# Mutational analysis of a minibinder against a bacterial transcriptional repressor

The target is a bacterial transcriptional repressor, or possibly one domain of it: MQYRNTRQRKIVLEAVQEHHDHPSADQIYLEIRAKDPRISRGTVYRNLNILSEEGQITHVKVPGADRYDCRTDFHYHLICTGCGAVCDAPFSYDPTPDKTIAAESGYRITRHRMIFEGVCPACQKAGHEK

The starting design is a minibinder of 75 residues: GEEEERNAADLAFEREMVEKVRNGKATKADYERLRAYMESFDPDGKPAEYLRSVLREAGDEISPEQIERAVAALQ

Computed backbone of the complex, before any changes:
Amino acid sequence: MQYRNTRQRKIVLEAVQEHHDHPSADQIYLEIRAKDPRISRGTVYRNLNILSEEGQITHVKVPGADRYDCRTDFHYHLICTGCGAVCDAPFSYDPTPDKTIAAESGYRITRHRMIFEGVCPACQKAGHEK
Amino acid sequence: GEEEERNAADLAFEREMVEKVRNGKATKADYERLRAYMESFDPDGKPAEYLRSVLREAGDEISPEQIERAVAALQ
Repeated sequence: MQYRNTRQRKIVLEAVQEHHDHPSADQIYLEIRAKDPRISRGTVYRNLNILSEEGQITHVKVPGADRYDCRTDFHYHLICTGCGAVCDAPFSYDPTPDKTIAAESGYRITRHRMIFEGVCPACQKAGHEK
Repeated sequence: GEEEERNAADLAFEREMVEKVRNGKATKADYERLRAYMESFDPDGKPAEYLRSVLREAGDEISPEQIERAVAALQ
């Protein structure tokens, strides 16, 4: 797949790289729009998709709005059911299930994903969602 | 340039949609155009969530109730 490198793609990449909290596409758009009021949603979304396809960022599939992550190595995530915050799970990627499933199914397994759902410490203190 | 023209066209389209929803004049054809617009850059995306984002950016001129009616009409 061939994509033209543009100034706007660099702006989008840098916006994602400044985050450690797994922003949504809309959050990225609003931040960029504050500095560049002529950029459109379509442009931001297209560049997020291109950057994800090229492996420069990771598209994180979670309940609700999808998120983006400047980390590109395989890793796992937590999502808080109280506030929707997403963070990295404290657990390294384990390729053993990939190998086991490949052996048992005959599929060539390329990766797996884990998302752990729970209630973050802040929401626990606030009594928000048990 | 070409980038600037594309951005301007996208923003003009979104503003047109906001005005039509605000005035109660958005038609089925308008929602079909919105779906096609979104699918051009996010084919796996959810048109309802996209429309909510566009309408929320309009601020106080569009009520939450108007947003949900527009989303229902889109679907």

The site centres on the target's Ser40 and the helix that follows, which carries Arg41, Gly42, Thr43, Tyr45 and Arg46. Another target helix presents Asp26, Tyr29 and Arg33, and a loop spanning Lys61 to Asp66 borders the site. The starting binder meets Ser40 with helix 1, Tyr45 with helix 2 and the following loop, and Arg41 with helices 1 and 3. All structures and binding outcomes described here are computed rather than measured. Mutations always refer to the binder.

## 1. p.Phe41Arg

The p.Phe41Arg variant underperforms the starting design in predicted binding. Phe41, at the end of binder helix 2, lies against target Gly42, Tyr45 and Arg46, and its backbone hydrogen-bonds to target Asn49. Arginine retains only the Gly42 contact. The lost ring, and a positive charge near target Arg46, plausibly explain the decline. The starting design remains the running best.

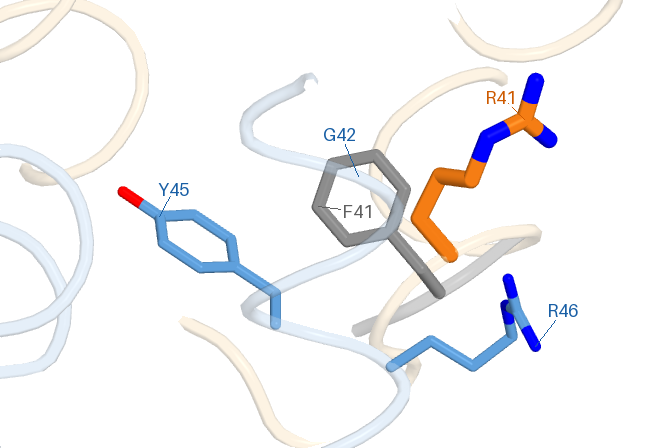
Close-up of p.Phe41Arg, with the old side chain in gray, the new one in orange, and target Gly42, Tyr45 and Arg46 in blue. Throughout, dashed lines are the polar contacts of just the one model drawn; the text goes by what most predictions agree on, which may be fewer bonds.

## 2. p.Tyr31Phe

Relative to the running best, p.Tyr31Phe is predicted to give an equivalent binder. Neither ring at this helix 2 position makes a lasting contact with the target, so the hydroxyl has no evident role in the interface. The mutation is not retained.

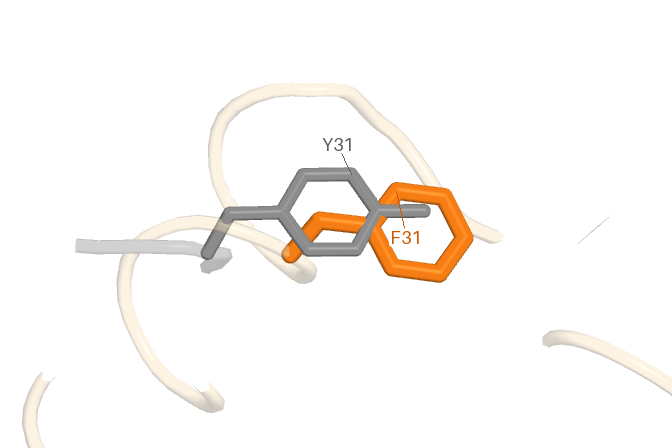
Close-up of p.Tyr31Phe, with no target residue near enough to draw.

## 3. p.Glu3His

In the presence of p.Glu3His, modelled binding appears unaffected. Glu3, early in binder helix 1, rests against target Gln8. Histidine hydrogen-bonds to that residue and to the backbone of target Arg4, while touching target Arg4 and Asn5. These added peripheral contacts bring no evident benefit, and the binder keeps Glu3.

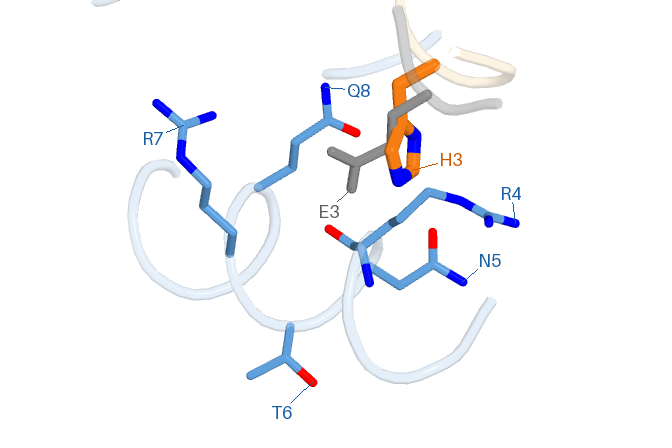
The p.Glu3His site beside target residues Arg4 to Gln8.

## 4. p.Ser40Leu

With p.Ser40Leu introduced, predicted affinity holds steady. Neither serine nor leucine at this position in binder helix 2 engages the target consistently, so the added hydrophobic bulk presumably finds no partner there. The mutation is set aside.

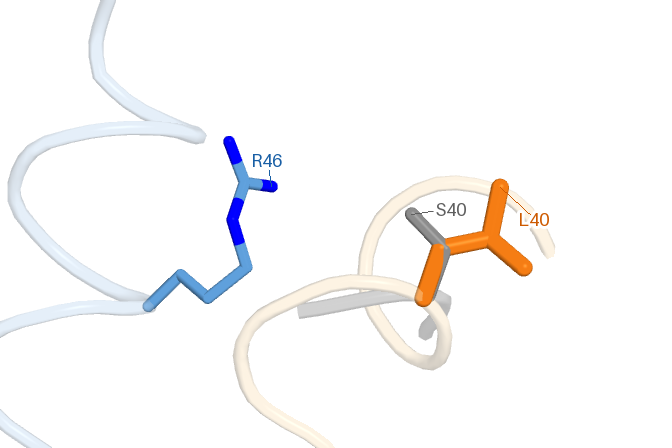
The p.Ser40Leu site near target Arg46.

## 5. p.Asp10Ser

The p.Asp10Ser mutation makes little difference to computed binding. Asp10, in binder helix 1, hydrogen-bonds to target Ser40 and forms a salt bridge with target Arg46. Serine only grazes target Ser40 and cannot supply the charge, which suggests that this salt bridge contributes little overall. The running best is unchanged.

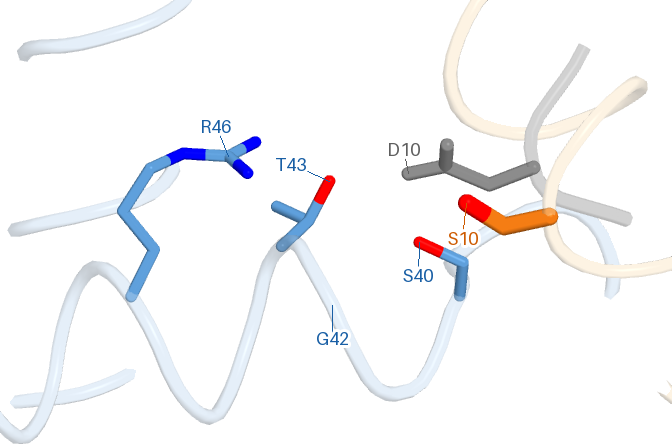
The p.Asp10Ser site with target Ser40, Gly42, Thr43 and Arg46.

## 6. p.Lys46Arg

The p.Lys46Arg variant is expected to bind about as well as the running best. Lys46, in the binder loop between helices 2 and 3, has no persistent partner in the starting design. Arginine keeps the charge and hydrogen-bonds to the backbone of target Gly64, apparently to little advantage. Lysine stays.

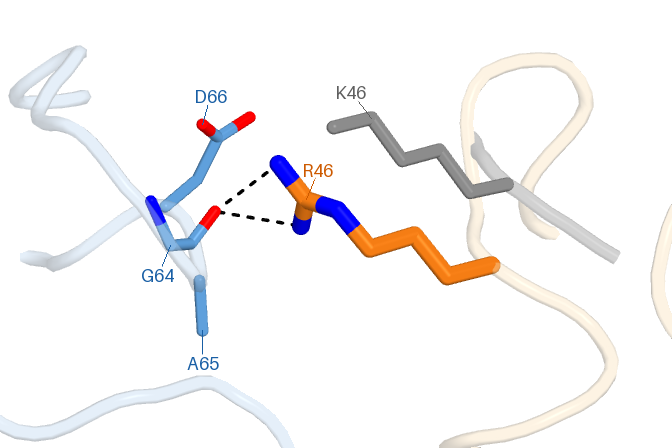
The p.Lys46Arg site beside target Gly64, Ala65 and Asp66.

## 7. p.Glu2Lys

Predicted binding of the p.Glu2Lys variant parallels that of the running best. Neither residue, at the start of binder helix 1, holds a contact with the target, which probably explains why the charge reversal is tolerated. It is not carried forward.

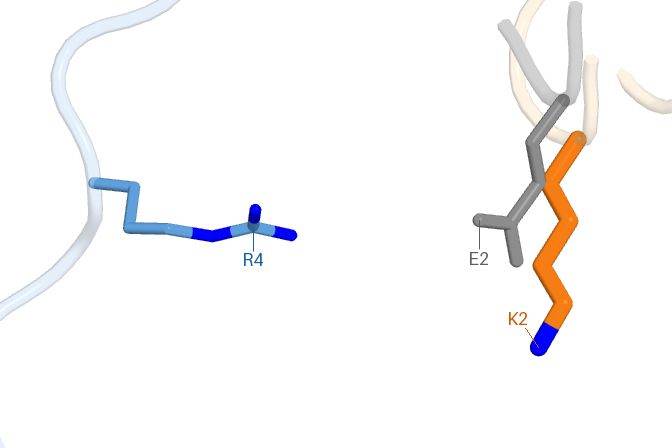
The p.Glu2Lys site near target Arg4.

## 8. p.Phe41Gly

Relative to the running best, p.Phe41Gly is predicted to give a poorer binder. Glycine preserves none of the ring's packing against target Gly42, Tyr45 and Arg46. Binder Met38 now reaches target Tyr45 but evidently does not compensate. Because glycine adds no charge, the result points to the packing itself as valuable, although glycine may also loosen helix 2. The binder keeps Phe41.

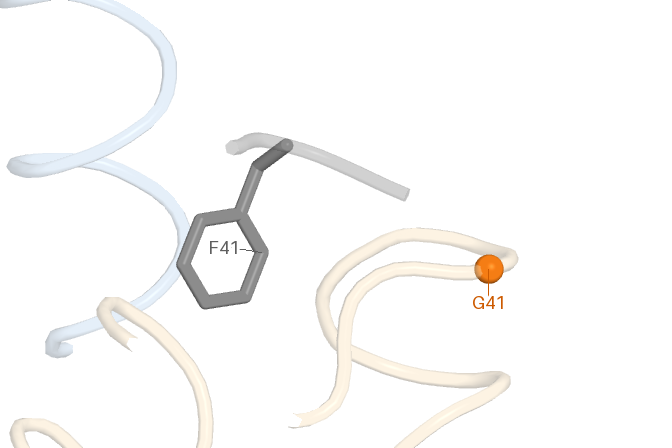
Close-up of p.Phe41Gly, with the old binder superposed on the new pose and no target residue near enough to draw.

## 9. p.Asp42Tyr

In the presence of p.Asp42Tyr, modelled binding appears enhanced. Asp42, in the binder loop just after helix 2, lies against target Tyr45. Tyrosine keeps this contact and adds a hydrogen bond to target Tyr68. Elsewhere, binder Lys46 gains a hydrogen bond to the backbone of target Val62, while binder Ser53 loses hydrogen bonds to target Asp26 and Arg41.

An aromatic ring with a polar tip plausibly suits this tyrosine-lined surface better than a short carboxylate, which is costly to remove from water. This design becomes the running best.

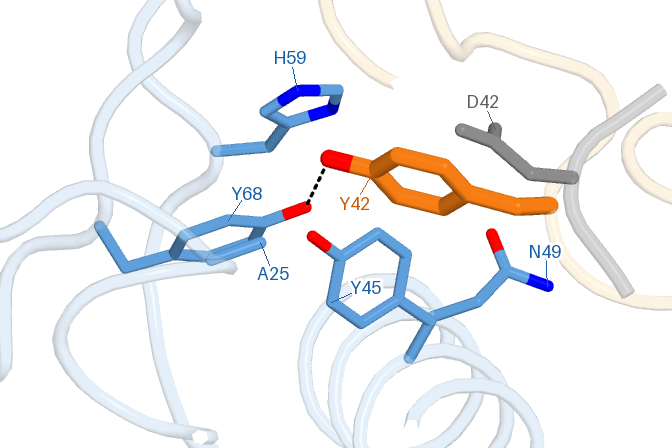
The p.Asp42Tyr site with target Ala25, Tyr45, Asn49, His59 and Tyr68.

## 10. p.Asn7Asp

With p.Asn7Asp added to the Tyr42 design, predicted affinity holds steady. Asn7, in binder helix 1, sits against target Ile39 and Ser40 and hydrogen-bonds to target Ser40 and Thr43. Aspartate reproduces these contacts, suggesting that shape and hydrogen bonding matter more here than charge. Asparagine is kept.

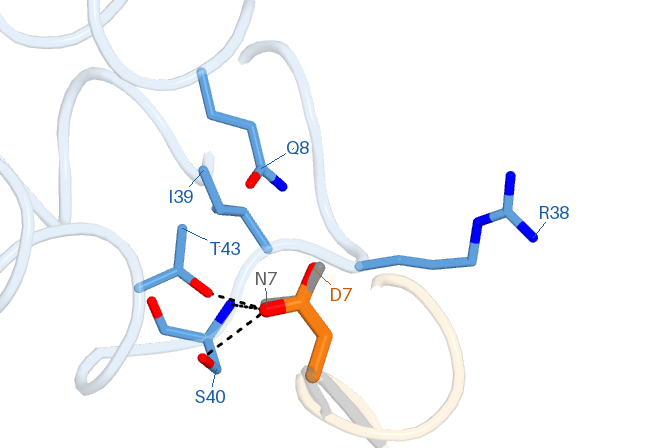
The p.Asn7Asp site with target Gln8, Arg38, Ile39, Ser40 and Thr43.

## 11. p.Pro43Asn

The p.Pro43Asn mutation leaves computed binding essentially the same. Pro43, in the binder loop, only brushes target Asn49, whereas asparagine settles against target His59. Neighbouring binder Tyr42 loses its hydrogen bond to target Tyr68, so gains and losses may cancel. The mutation is not retained.

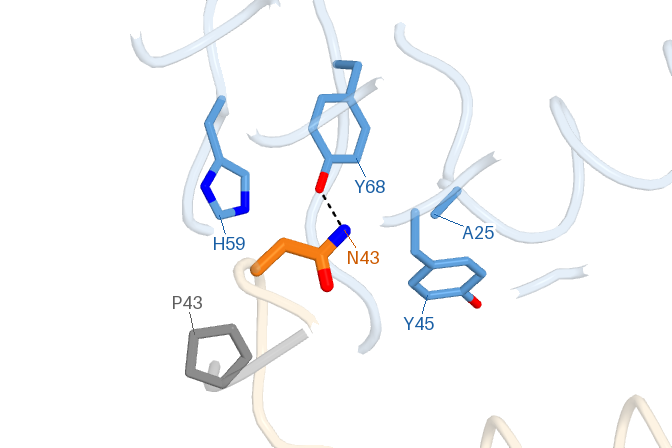
The p.Pro43Asn site with target Ala25, Tyr45, His59 and Tyr68, the old binder superposed on the new pose.

## 12. p.Asp44Gly

The p.Asp44Gly variant is expected to bind less avidly than the running best. Asp44, in the same binder loop, makes only glancing contact with target His59, Lys61 and Asp66, and glycine makes no lasting contact. So small a change does not readily explain the decline. Added flexibility in the loop carrying Tyr42 is one possibility. Aspartate stays.

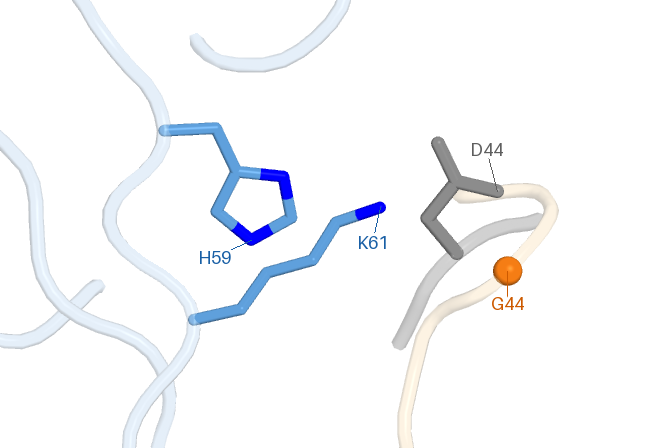
The p.Asp44Gly site near target His59 and Lys61.

## 13. p.Arg6Phe

The p.Arg6Phe variant outperforms the running best in predicted binding. Arg6, in binder helix 1, places a positive charge close to target Arg46. Phenylalanine instead lies against target Gly42, Thr43 and Arg46, and binder Asp10 gains a hydrogen bond to the backbone of target Gly42.

Relief of charge repulsion and new packing probably both contribute, though this substitution cannot separate them. The design, carrying Phe6 and Tyr42, becomes the running best.

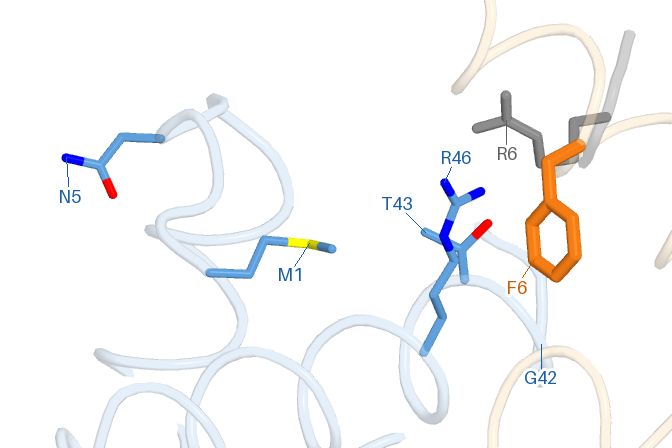
The p.Arg6Phe site with target Met1, Asn5, Gly42, Thr43 and Arg46.

## 14. p.Pro43Leu

Relative to the running best, p.Pro43Leu is predicted to give a far poorer binder. Binder Pro43 now rests on target Asn49, and leucine does likewise, so the local contact does not explain the loss. Further away, binder Phe6 leaves target Gly42 and Thr43. Since asparagine is tolerated in design 11, albeit without Phe6, leucine's bulk shifting the binder seems likelier than a strict need for proline. The mutation is discarded.

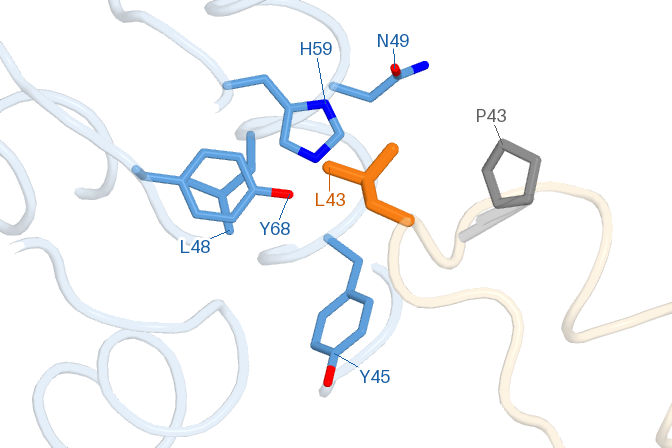
The p.Pro43Leu site with target Tyr45, Leu48, Asn49, His59 and Tyr68, the old binder superposed on the new pose.

## 15. p.Glu14Asp

In the presence of p.Glu14Asp, modelled binding appears diminished. Glu14, in binder helix 1, both lies along target Arg41 and forms a salt bridge with it. Aspartate keeps the bridge but loses the packing, and binder Phe6 again parts from target Gly42 and Thr43. Side-chain length therefore seems to matter even with the charge preserved. Glutamate is kept.

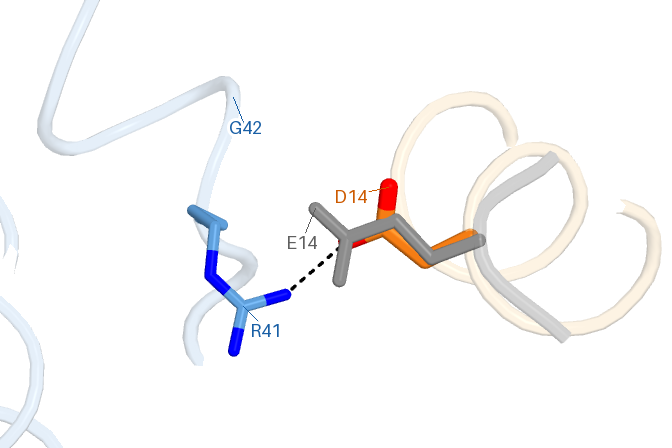
The p.Glu14Asp site beside target Arg41 and Gly42.

## 16. p.Glu57Trp

With p.Glu57Trp introduced, predicted affinity falls sharply. Glu57, in binder helix 3, forms salt bridges with target Arg33 and Arg41 and hydrogen-bonds to target Tyr29. Tryptophan merely leans on target Arg33, and binder Phe6 loses its packing as well. A bulky neutral ring apparently cannot replace a carboxylate between these arginines. The running best stands.

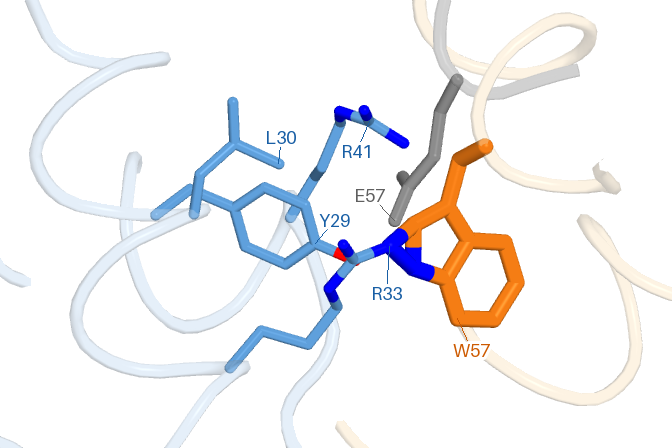
The p.Glu57Trp site with target Tyr29, Leu30, Arg33 and Arg41.

## 17. p.Glu49Gln

The p.Glu49Gln mutation makes computed binding weaker. Glu49, in binder helix 3, sits against target Gly64 and Ala65, which glutamine only skims. No salt bridge is lost at this position, so the contacts leave the preference for glutamate unclear. Binder Phe6 also loses some packing, but that recurs across unrelated mutations and need not be the cause. Glutamate stays.

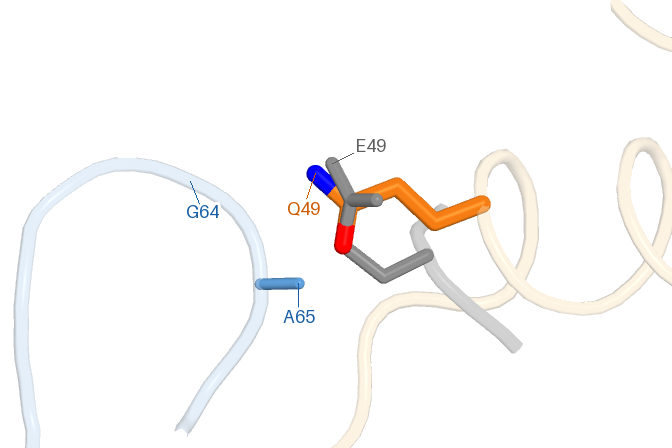
The p.Glu49Gln site beside target Gly64 and Ala65.

## 18. p.Phe41Gln

The p.Phe41Gln variant is expected to bind far less avidly than the running best. Glutamine at the end of binder helix 2 loses target Tyr45 and scarcely reaches target Gly42 and Arg46. Together with the arginine and glycine variants, this suggests that the patch favors a broad, nonpolar ring. The mutation is not retained.

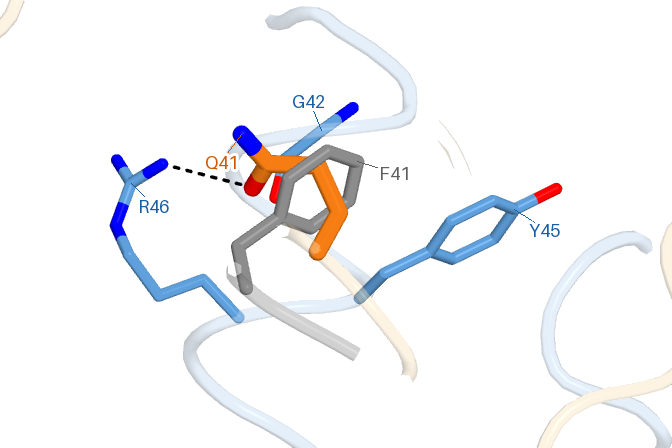
The p.Phe41Gln site with target Gly42, Tyr45 and Arg46.

## Final design

The best design overall is design 13, which combines p.Asp42Tyr and p.Arg6Phe and is predicted to bind far better than the starting design. Its interface is modelled with confidence.

Its sequence is: GEEEEFNAADLAFEREMVEKVRNGKATKADYERLRAYMESFYPDGKPAEYLRSVLREAGDEISPEQIERAVAALQ

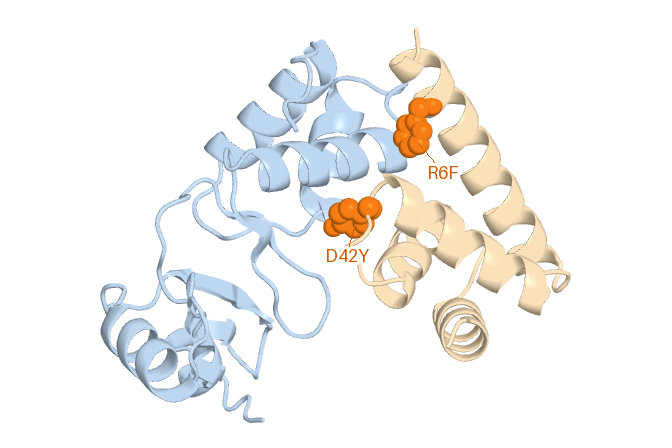
The final complex, with the target in pale blue, the binder in pale orange, and the side chains from p.Arg6Phe and p.Asp42Tyr as orange spheres.

## What the target favors in a binder

The predictions favor aromatic side chains over the target helix from Gly42 to Arg46. Binder Phe41 and Phe6 both cover target Gly42, whose lack of a side chain probably leaves room for rings, while binder Tyr42 spans target Tyr45 and Tyr68 and offers a hydrogen bond. Around target Arg41 and Arg33 they favor acidic residues with sufficient reach, namely binder Glu14 and Glu57. Glutamate is also preferred to glutamine at binder position 49. At binder position 7, either asparagine or aspartate serves the hydrogen bonds to target Ser40 and Thr43.

On the binder, the predictions disfavor arginine at positions 6 and 41, near target Arg46, along with removal of the Phe41 ring, shortening of Glu14 and tryptophan in place of Glu57. In the binder loop, they disfavor leucine at position 43 and glycine at position 44. Extra peripheral hydrogen bonds from binder positions 3 and 46, and the substitutions tried at the noncontacting positions 2, 31 and 40, bring no predicted gain.